# Reading a minibinder interface on a bacterial EndoU protein

The surface covered in this study belongs to a bacterial EndoU domain-containing protein. It spans strands, loops and a little helix, mixing arginine, lysine and histidine with hydrophobic side chains. A 64-residue minibinder meets it mainly through helix 1, with some contact from helix 2.

Target sequence: MGRQRTQGSKSSTRSGDELVDLASSPRRRHIFDGEVRSNGSYGGGHRPGTGFPNKSEFPADCSDDRIMHEISDIATDPSLAWRAGNRPGDIFVSGTRDGIDTEVLIRNNQVCTGYPTNVVRNAP

Starting binder sequence: MKELIKKIIKTIKKMIENDEIFIDKFEQKGGNVSEEDYKKFMRKQDKLMKELEKLLEELEKELQ

In silico complex, binder last:
Amino acid sequence: MGRQRTQGSKSSTRSGDELVDLASSPRRRHIFDGEVRSNGSYGGGHRPGTGFPNKSEFPADCSDDRIMHEISDIATDPSLAWRAGNRPGDIFVSGTRDGIDTEVLIRNNQVCTGYPTNVVRNAP
Amino acid sequence: MKELIKKIIKTIKKMIENDEIFIDKFEQKGGNVSEEDYKKFMRKQDKLMKELEKLLEELEKELQ
């Protein structure tokens, strides 16, 4: 389900024309499709329309590639404060892109997950 | 030996899932994971790690 991204090999050189996804394919699938855990709870699943209980969903008018670009941009923005997570090697970074507040978890220098923080979560 | 290896694999899978469930809490709470949630995660991870260490010790004996 992932879309191919380019790193600047297209004819356009403007930054807005090149969408970046720094997540591995499994982490991208976690973020969008999500998982059902063995205890019945839900992981990931932040694509609009997924409907998992208690999950935030990105706005319906954002494409998958745009969402991953915003997550990747936040993960690599040197102006944003890094906050240590509970586990060694976990870093949280929060940022705002196009009016969407997003928190990104970076684990061992890789995007682990990303989710919007300024939206109403799905019901329990 | 076969049953021991199966138990080791099962324990590792439980540890991996426990870790993912902890990540899920950040996603559900907007990054507001409580110290209590973290301690529950660590207690379970500690228990599974001790079980794994014991199983690995048993495996080492059988491989001698």

All structures and binding effects here come from scoring computer-generated interfaces, and none is measured. Each mutant carries one substitution in the binder and is compared with the parent, the best design so far.

## 1. E27L

What happens when leucine replaces Glu27 in helix 1?

Result: E27L is expected to reduce affinity sharply, and the mutant has no reliable docked structure. The parent's glutamate hydrogen-bonds to the target's His30, Thr113 and Gly44 backbone, forms a salt bridge with Lys55, and rests against His46 and Tyr115. Leucine's side chain can make none of those polar bonds, which probably explains the loss.

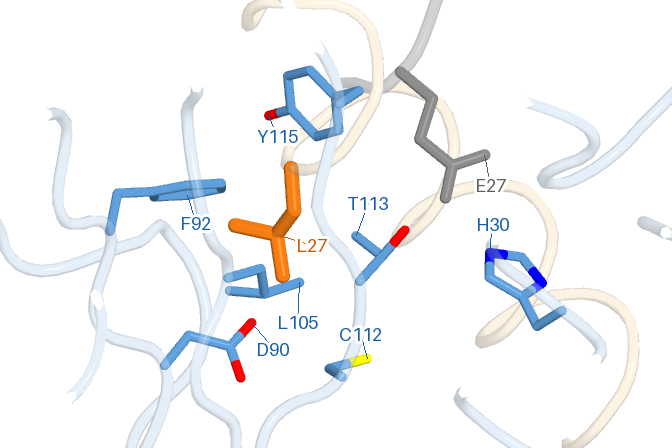
E27L overlaid on the parent's pose, with the old side chain gray, the new one orange, and target residues, including His30, Thr113 and Tyr115, blue. The close-ups each come from a single predicted structure, whose polar contacts are dashed; some don't hold up in repeat predictions, and the text doesn't count them.

## 2. F22N

How does a small polar asparagine fare in place of Phe22 in helix 1?

Result: The score is essentially unchanged, and the parent stays. Phenylalanine lies against the target's Asn86, whereas asparagine only grazes Arg107. Elsewhere, binder Ile23 gains contact with target Thr113, while binder Glu20 comes near the like-charged target Glu35. The ring appears dispensable here.

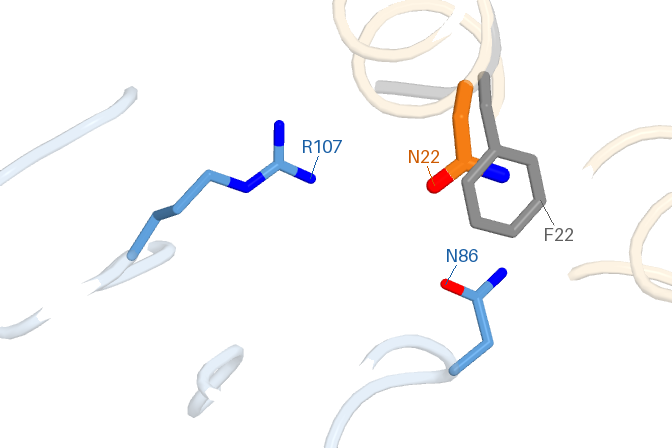
F22N beside target Asn86 and Arg107.

## 3. I23S

What follows from changing Ile23, in helix 1, to serine?

Result: A large predicted loss, with no dependable binding mode. Isoleucine nestles against Leu105 and Arg107 on the target's strands. Serine is probably too small and polar to cover that patch.

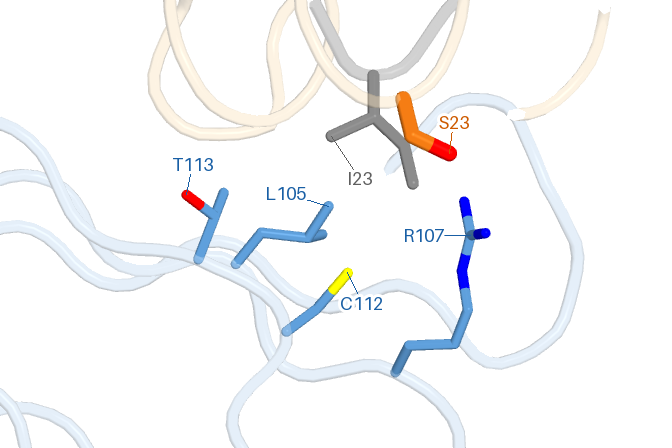
I23S overlaid on the parent's pose, near target Leu105, Arg107, Cys112 and Thr113.

## 4. I21V

What does trimming Ile21 to valine do in helix 1?

Result: Predicted affinity holds about level, so Ile21 stays. Both side chains touch the target's Arg37, suggesting that the extra carbon adds little.

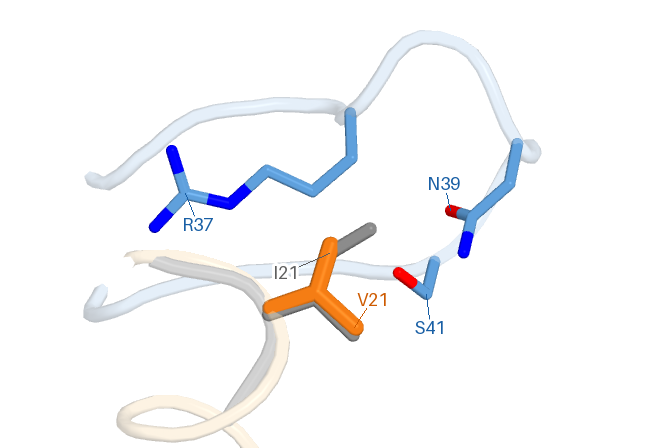
I21V with target Arg37, Asn39 and Ser41.

## 5. E27D

How does aspartate compare with glutamate at position 27?

Result: E27D is far inferior by the score and cannot be placed with confidence. Aspartate keeps the charge but is one methylene shorter, so it likely cannot reach the target's His30, Thr113, Gly44 and Lys55 together.

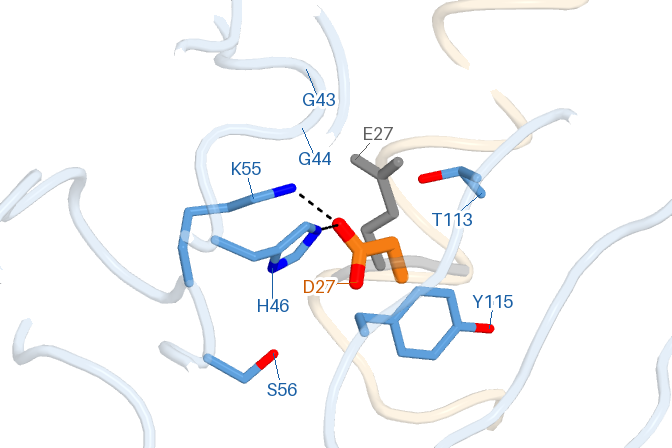
E27D near target Gly44, His46, Lys55 and Thr113.

## 6. Y38G

What if Tyr38, in helix 2, becomes glycine?

Result: The prediction hardly moves, and tyrosine is retained. Its contact with the target's loop residue Asn86 dwindles to a faint touch, so that contact seems to contribute little in this parent.

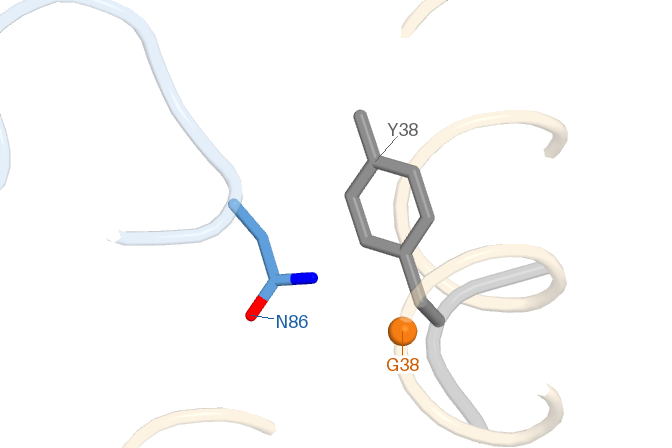
Y38G beside target Asn86.

## 7. D24E

What is the effect of lengthening Asp24, in helix 1, to glutamate?

Result: The mutant is predicted to bind far worse, and its placement is uncertain. Aspartate forms a salt bridge with the target's Arg37 while sitting against Gly43. A longer side chain may fit that close space poorly, even with the same charge.

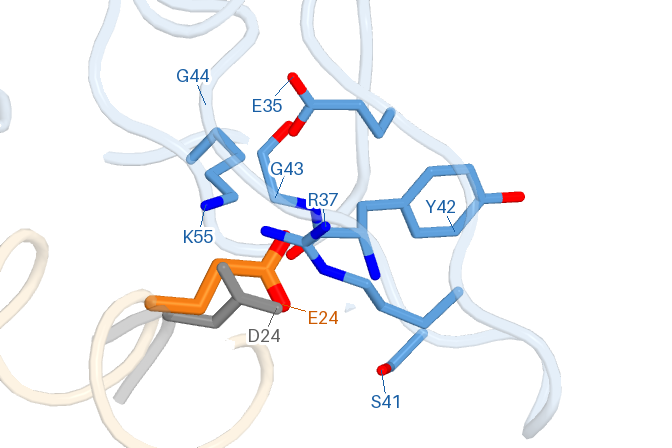
D24E overlaid on the parent's pose, near target Arg37, Tyr42 and Gly43.

## 8. D24N

And what about asparagine at position 24?

Result: D24N is expected to reduce affinity greatly, again without a trustworthy pose. Asparagine matches aspartate's size but is neutral and cannot form the salt bridge to target Arg37. Together with D24E, this suggests that both charge and length matter.

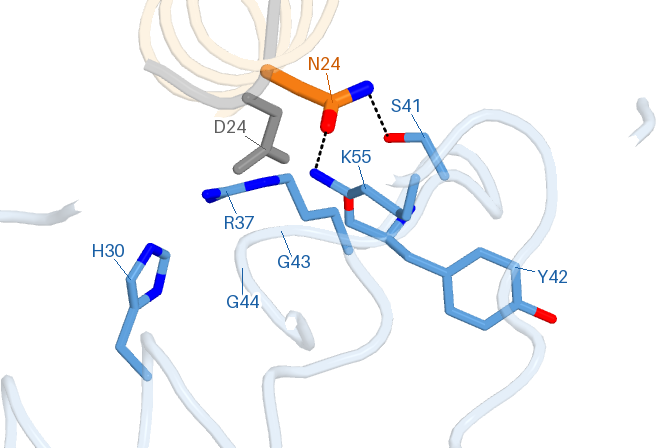
D24N near target Arg37, Gly43 and Gly44.

## 9. E27A

What comes of replacing Glu27 with alanine?

Result: The predicted loss is large, and no convincing complex emerges. A methyl group cannot supply the hydrogen bonds or the salt bridge to target Lys55. Since alanine is unlikely to crowd anything, the missing interactions are the probable cause.

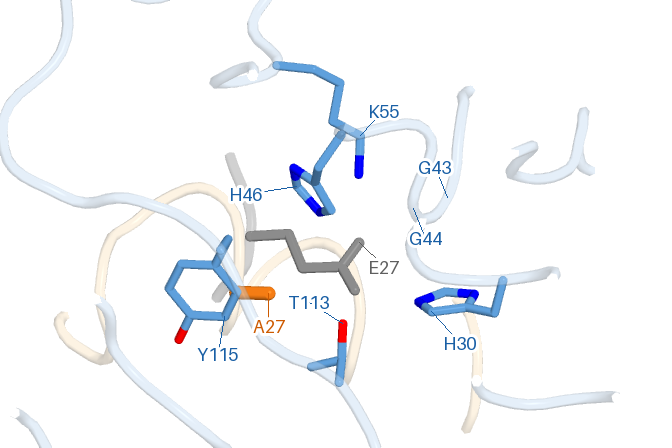
E27A overlaid on the parent's pose, near target His30, Gly44, Lys55 and Thr113.

## 10. Q28E

How does the design respond when Gln28, in helix 1, becomes glutamate?

Result: Q28E is expected to enhance affinity, and this mutant becomes the parent. Glutamine's hydrogen bond to the target's Tyr42 backbone disappears, but glutamate adds a salt bridge to Lys55, which glutamine already touched, and a contact with Asn54. The binder's backbone hydrogen bond to target Arg121 persists. Pairing with the lysine's charge plausibly outweighs the lost bond.

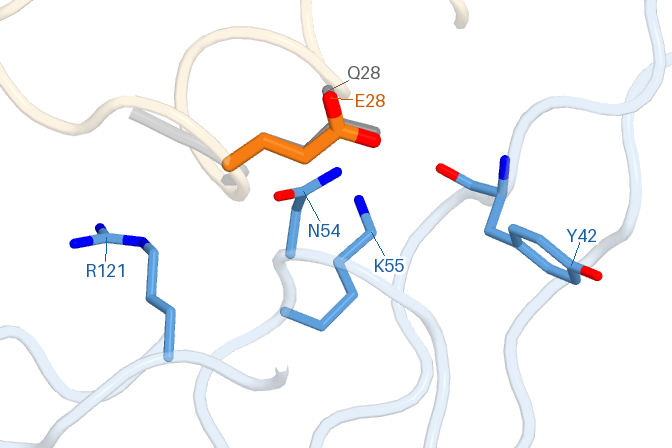
Q28E with target Tyr42, Asn54, Lys55 and Arg121.

## 11. E28F

What does phenylalanine do in place of Glu28?

Result: E28F is inferior by the score, so Glu28 stays. The ring lies against the target's Tyr42, Asn54 and Lys55, and the backbone bond to Arg121 remains, but the salt bridge is gone. Added packing apparently does not make up for it.

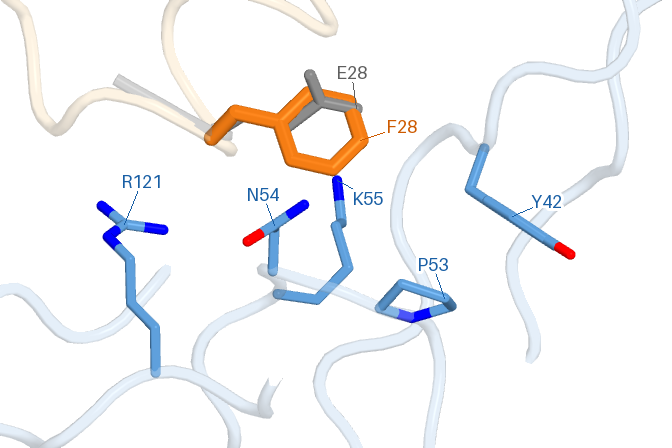
E28F with target Tyr42, Asn54, Lys55 and Arg121.

## 12. F22Y

What happens when Phe22 gains a hydroxyl, becoming tyrosine?

Result: A predicted gain, and F22Y joins Q28E in the parent. The ring's contact shifts from the target's Asn86 to Arg87, which binder Tyr38 now touches too. Binder Ile23 also picks up target Cys112 and Thr113. No hydrogen bond is seen for the hydroxyl, so the benefit may come from a subtle reseating of the interface.

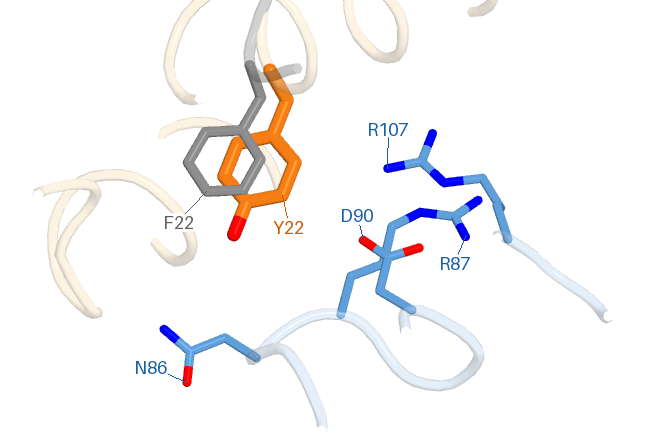
F22Y with target Asn86, Arg87, Asp90 and Arg107.

## 13. Y38F

What happens when Tyr38 loses its hydroxyl, becoming phenylalanine?

Result: The two designs are comparable by the score, and the parent is unchanged. Either ring rests against the target's Asn86 and Arg87, so the hydroxyl seems unnecessary.

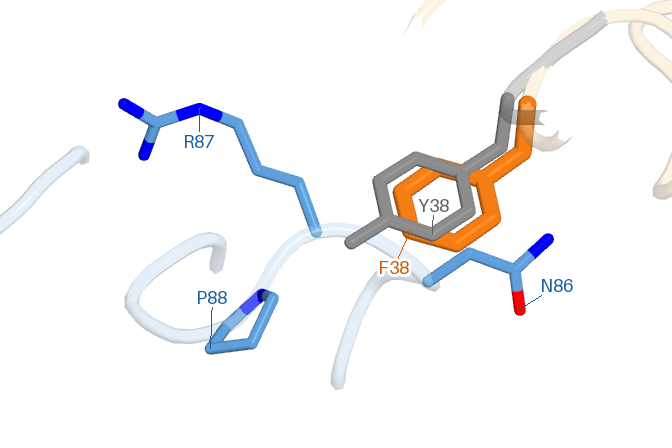
Y38F beside target Asn86, Arg87 and Pro88.

## 14. I23W

How does tryptophan fare at position 23?

Result: I23W is predicted to bind much worse, with no well-defined pose. Isoleucine now fits against the target's Leu105, Arg107, Cys112 and Thr113. The bulky indole probably overfills this space.

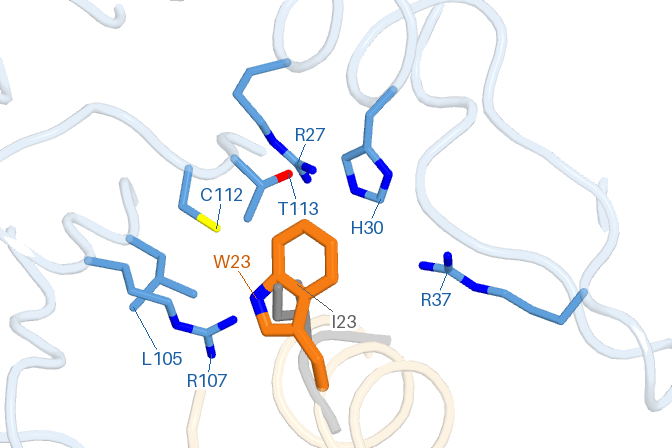
I23W near target Leu105, Arg107, Cys112 and Thr113.

## 15. E27Q

What is the outcome with glutamine at position 27?

Result: Expected affinity falls steeply, and the docking is unreliable. Glutamine has glutamate's length, but it cannot form the salt bridge to target Lys55, and it swaps a hydrogen-bond acceptor for a donor. Alongside leucine, aspartate and alanine, it points to a need for a carboxylate at full reach.

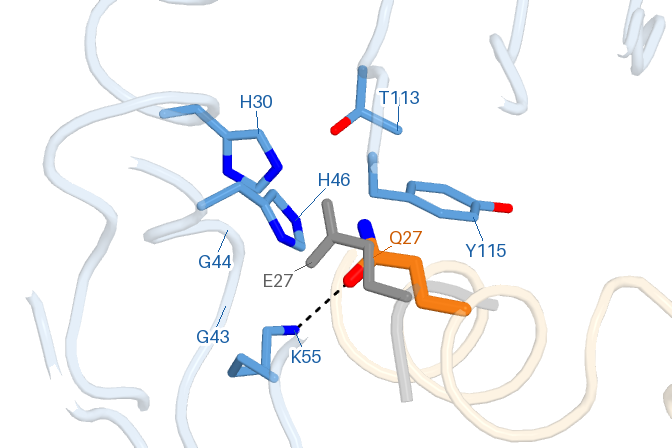
E27Q near target His30, Gly44, Lys55 and Thr113.

## 16. I23V

What does shortening Ile23 to valine do?

Result: I23V is superior by the score and is carried forward. Valine keeps the contacts with target Leu105, Cys112 and Thr113 and gives up Arg107. The contacts alone do not explain the gain. Given the serine and tryptophan results, a compact hydrophobic group may simply fit best.

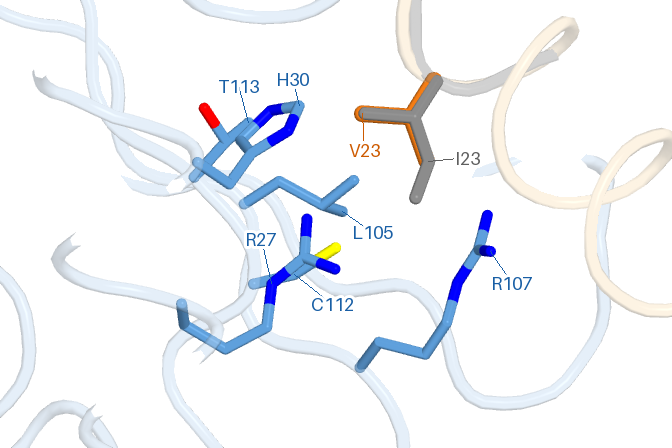
I23V with target Leu105, Arg107, Cys112 and Thr113.

## 17. Y38N

How does asparagine compare with tyrosine at position 38?

Result: The mutant is predicted to bind worse, so Tyr38 stays. Asparagine still touches the target's Asn86 but loses Arg87, and binder Glu17 loses its packing against target Arg37 and Ser38. Glycine was tolerated here in an earlier parent, where Tyr38 did not contact Arg87, so the ring may matter only in the newer arrangement.

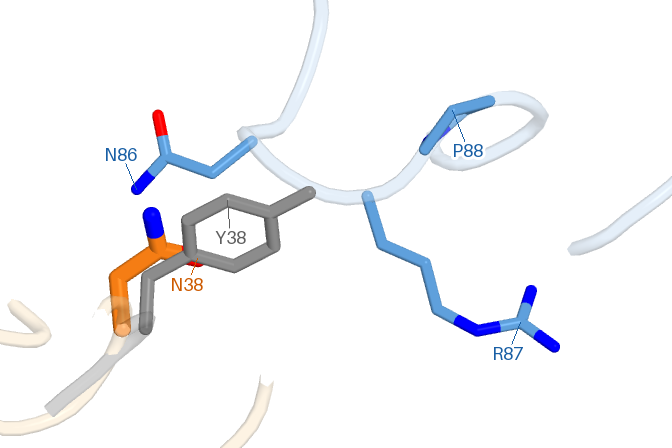
Y38N beside target Asn86, Arg87 and Pro88.

## What this target wants from a binder

The best design combines Q28E, F22Y and I23V. It is predicted to bind far better than the starting design, and its interface is modelled with confidence.

Final binder sequence: MKELIKKIIKTIKKMIENDEIYVDKFEEKGGNVSEEDYKKFMRKQDKLMKELEKLLEELEKELQ

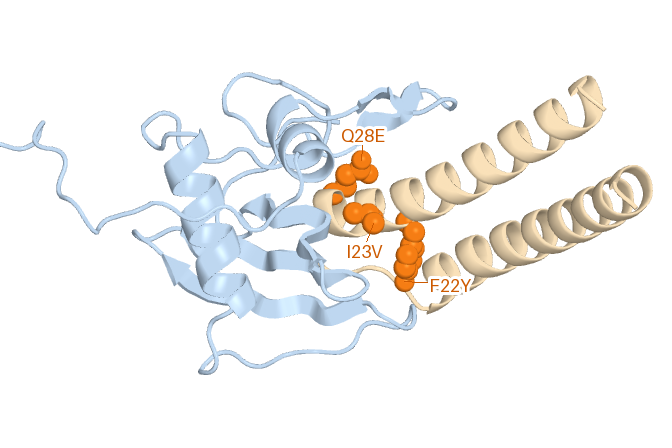
The final complex, with the target pale blue, the binder pale orange, and side chains that differ from the start as orange spheres.

The predictions favor precisely placed acids on helix 1. Binder position 27 needs glutamate for the network around target His30, Gly44, Lys55 and Thr113. Position 24 needs aspartate facing Arg37, and position 28 prefers glutamate beside Lys55. Binder Asp19 and Glu20 also pair with target arginines, and Phe26 meets target Phe92, though these positions are untested.

Between the charges, the predictions favor a small hydrophobic side chain at binder position 23, with valine best against target Leu105, Cys112 and Thr113. Tyrosine at 22 and an aromatic ring at 38 suit the loop carrying target Arg87, while position 21 accepts isoleucine or valine.

The changes to avoid are neutralizing or resizing Asp24 or Glu27, putting serine or tryptophan at 23, trading Glu28 for phenylalanine, and placing asparagine at 38.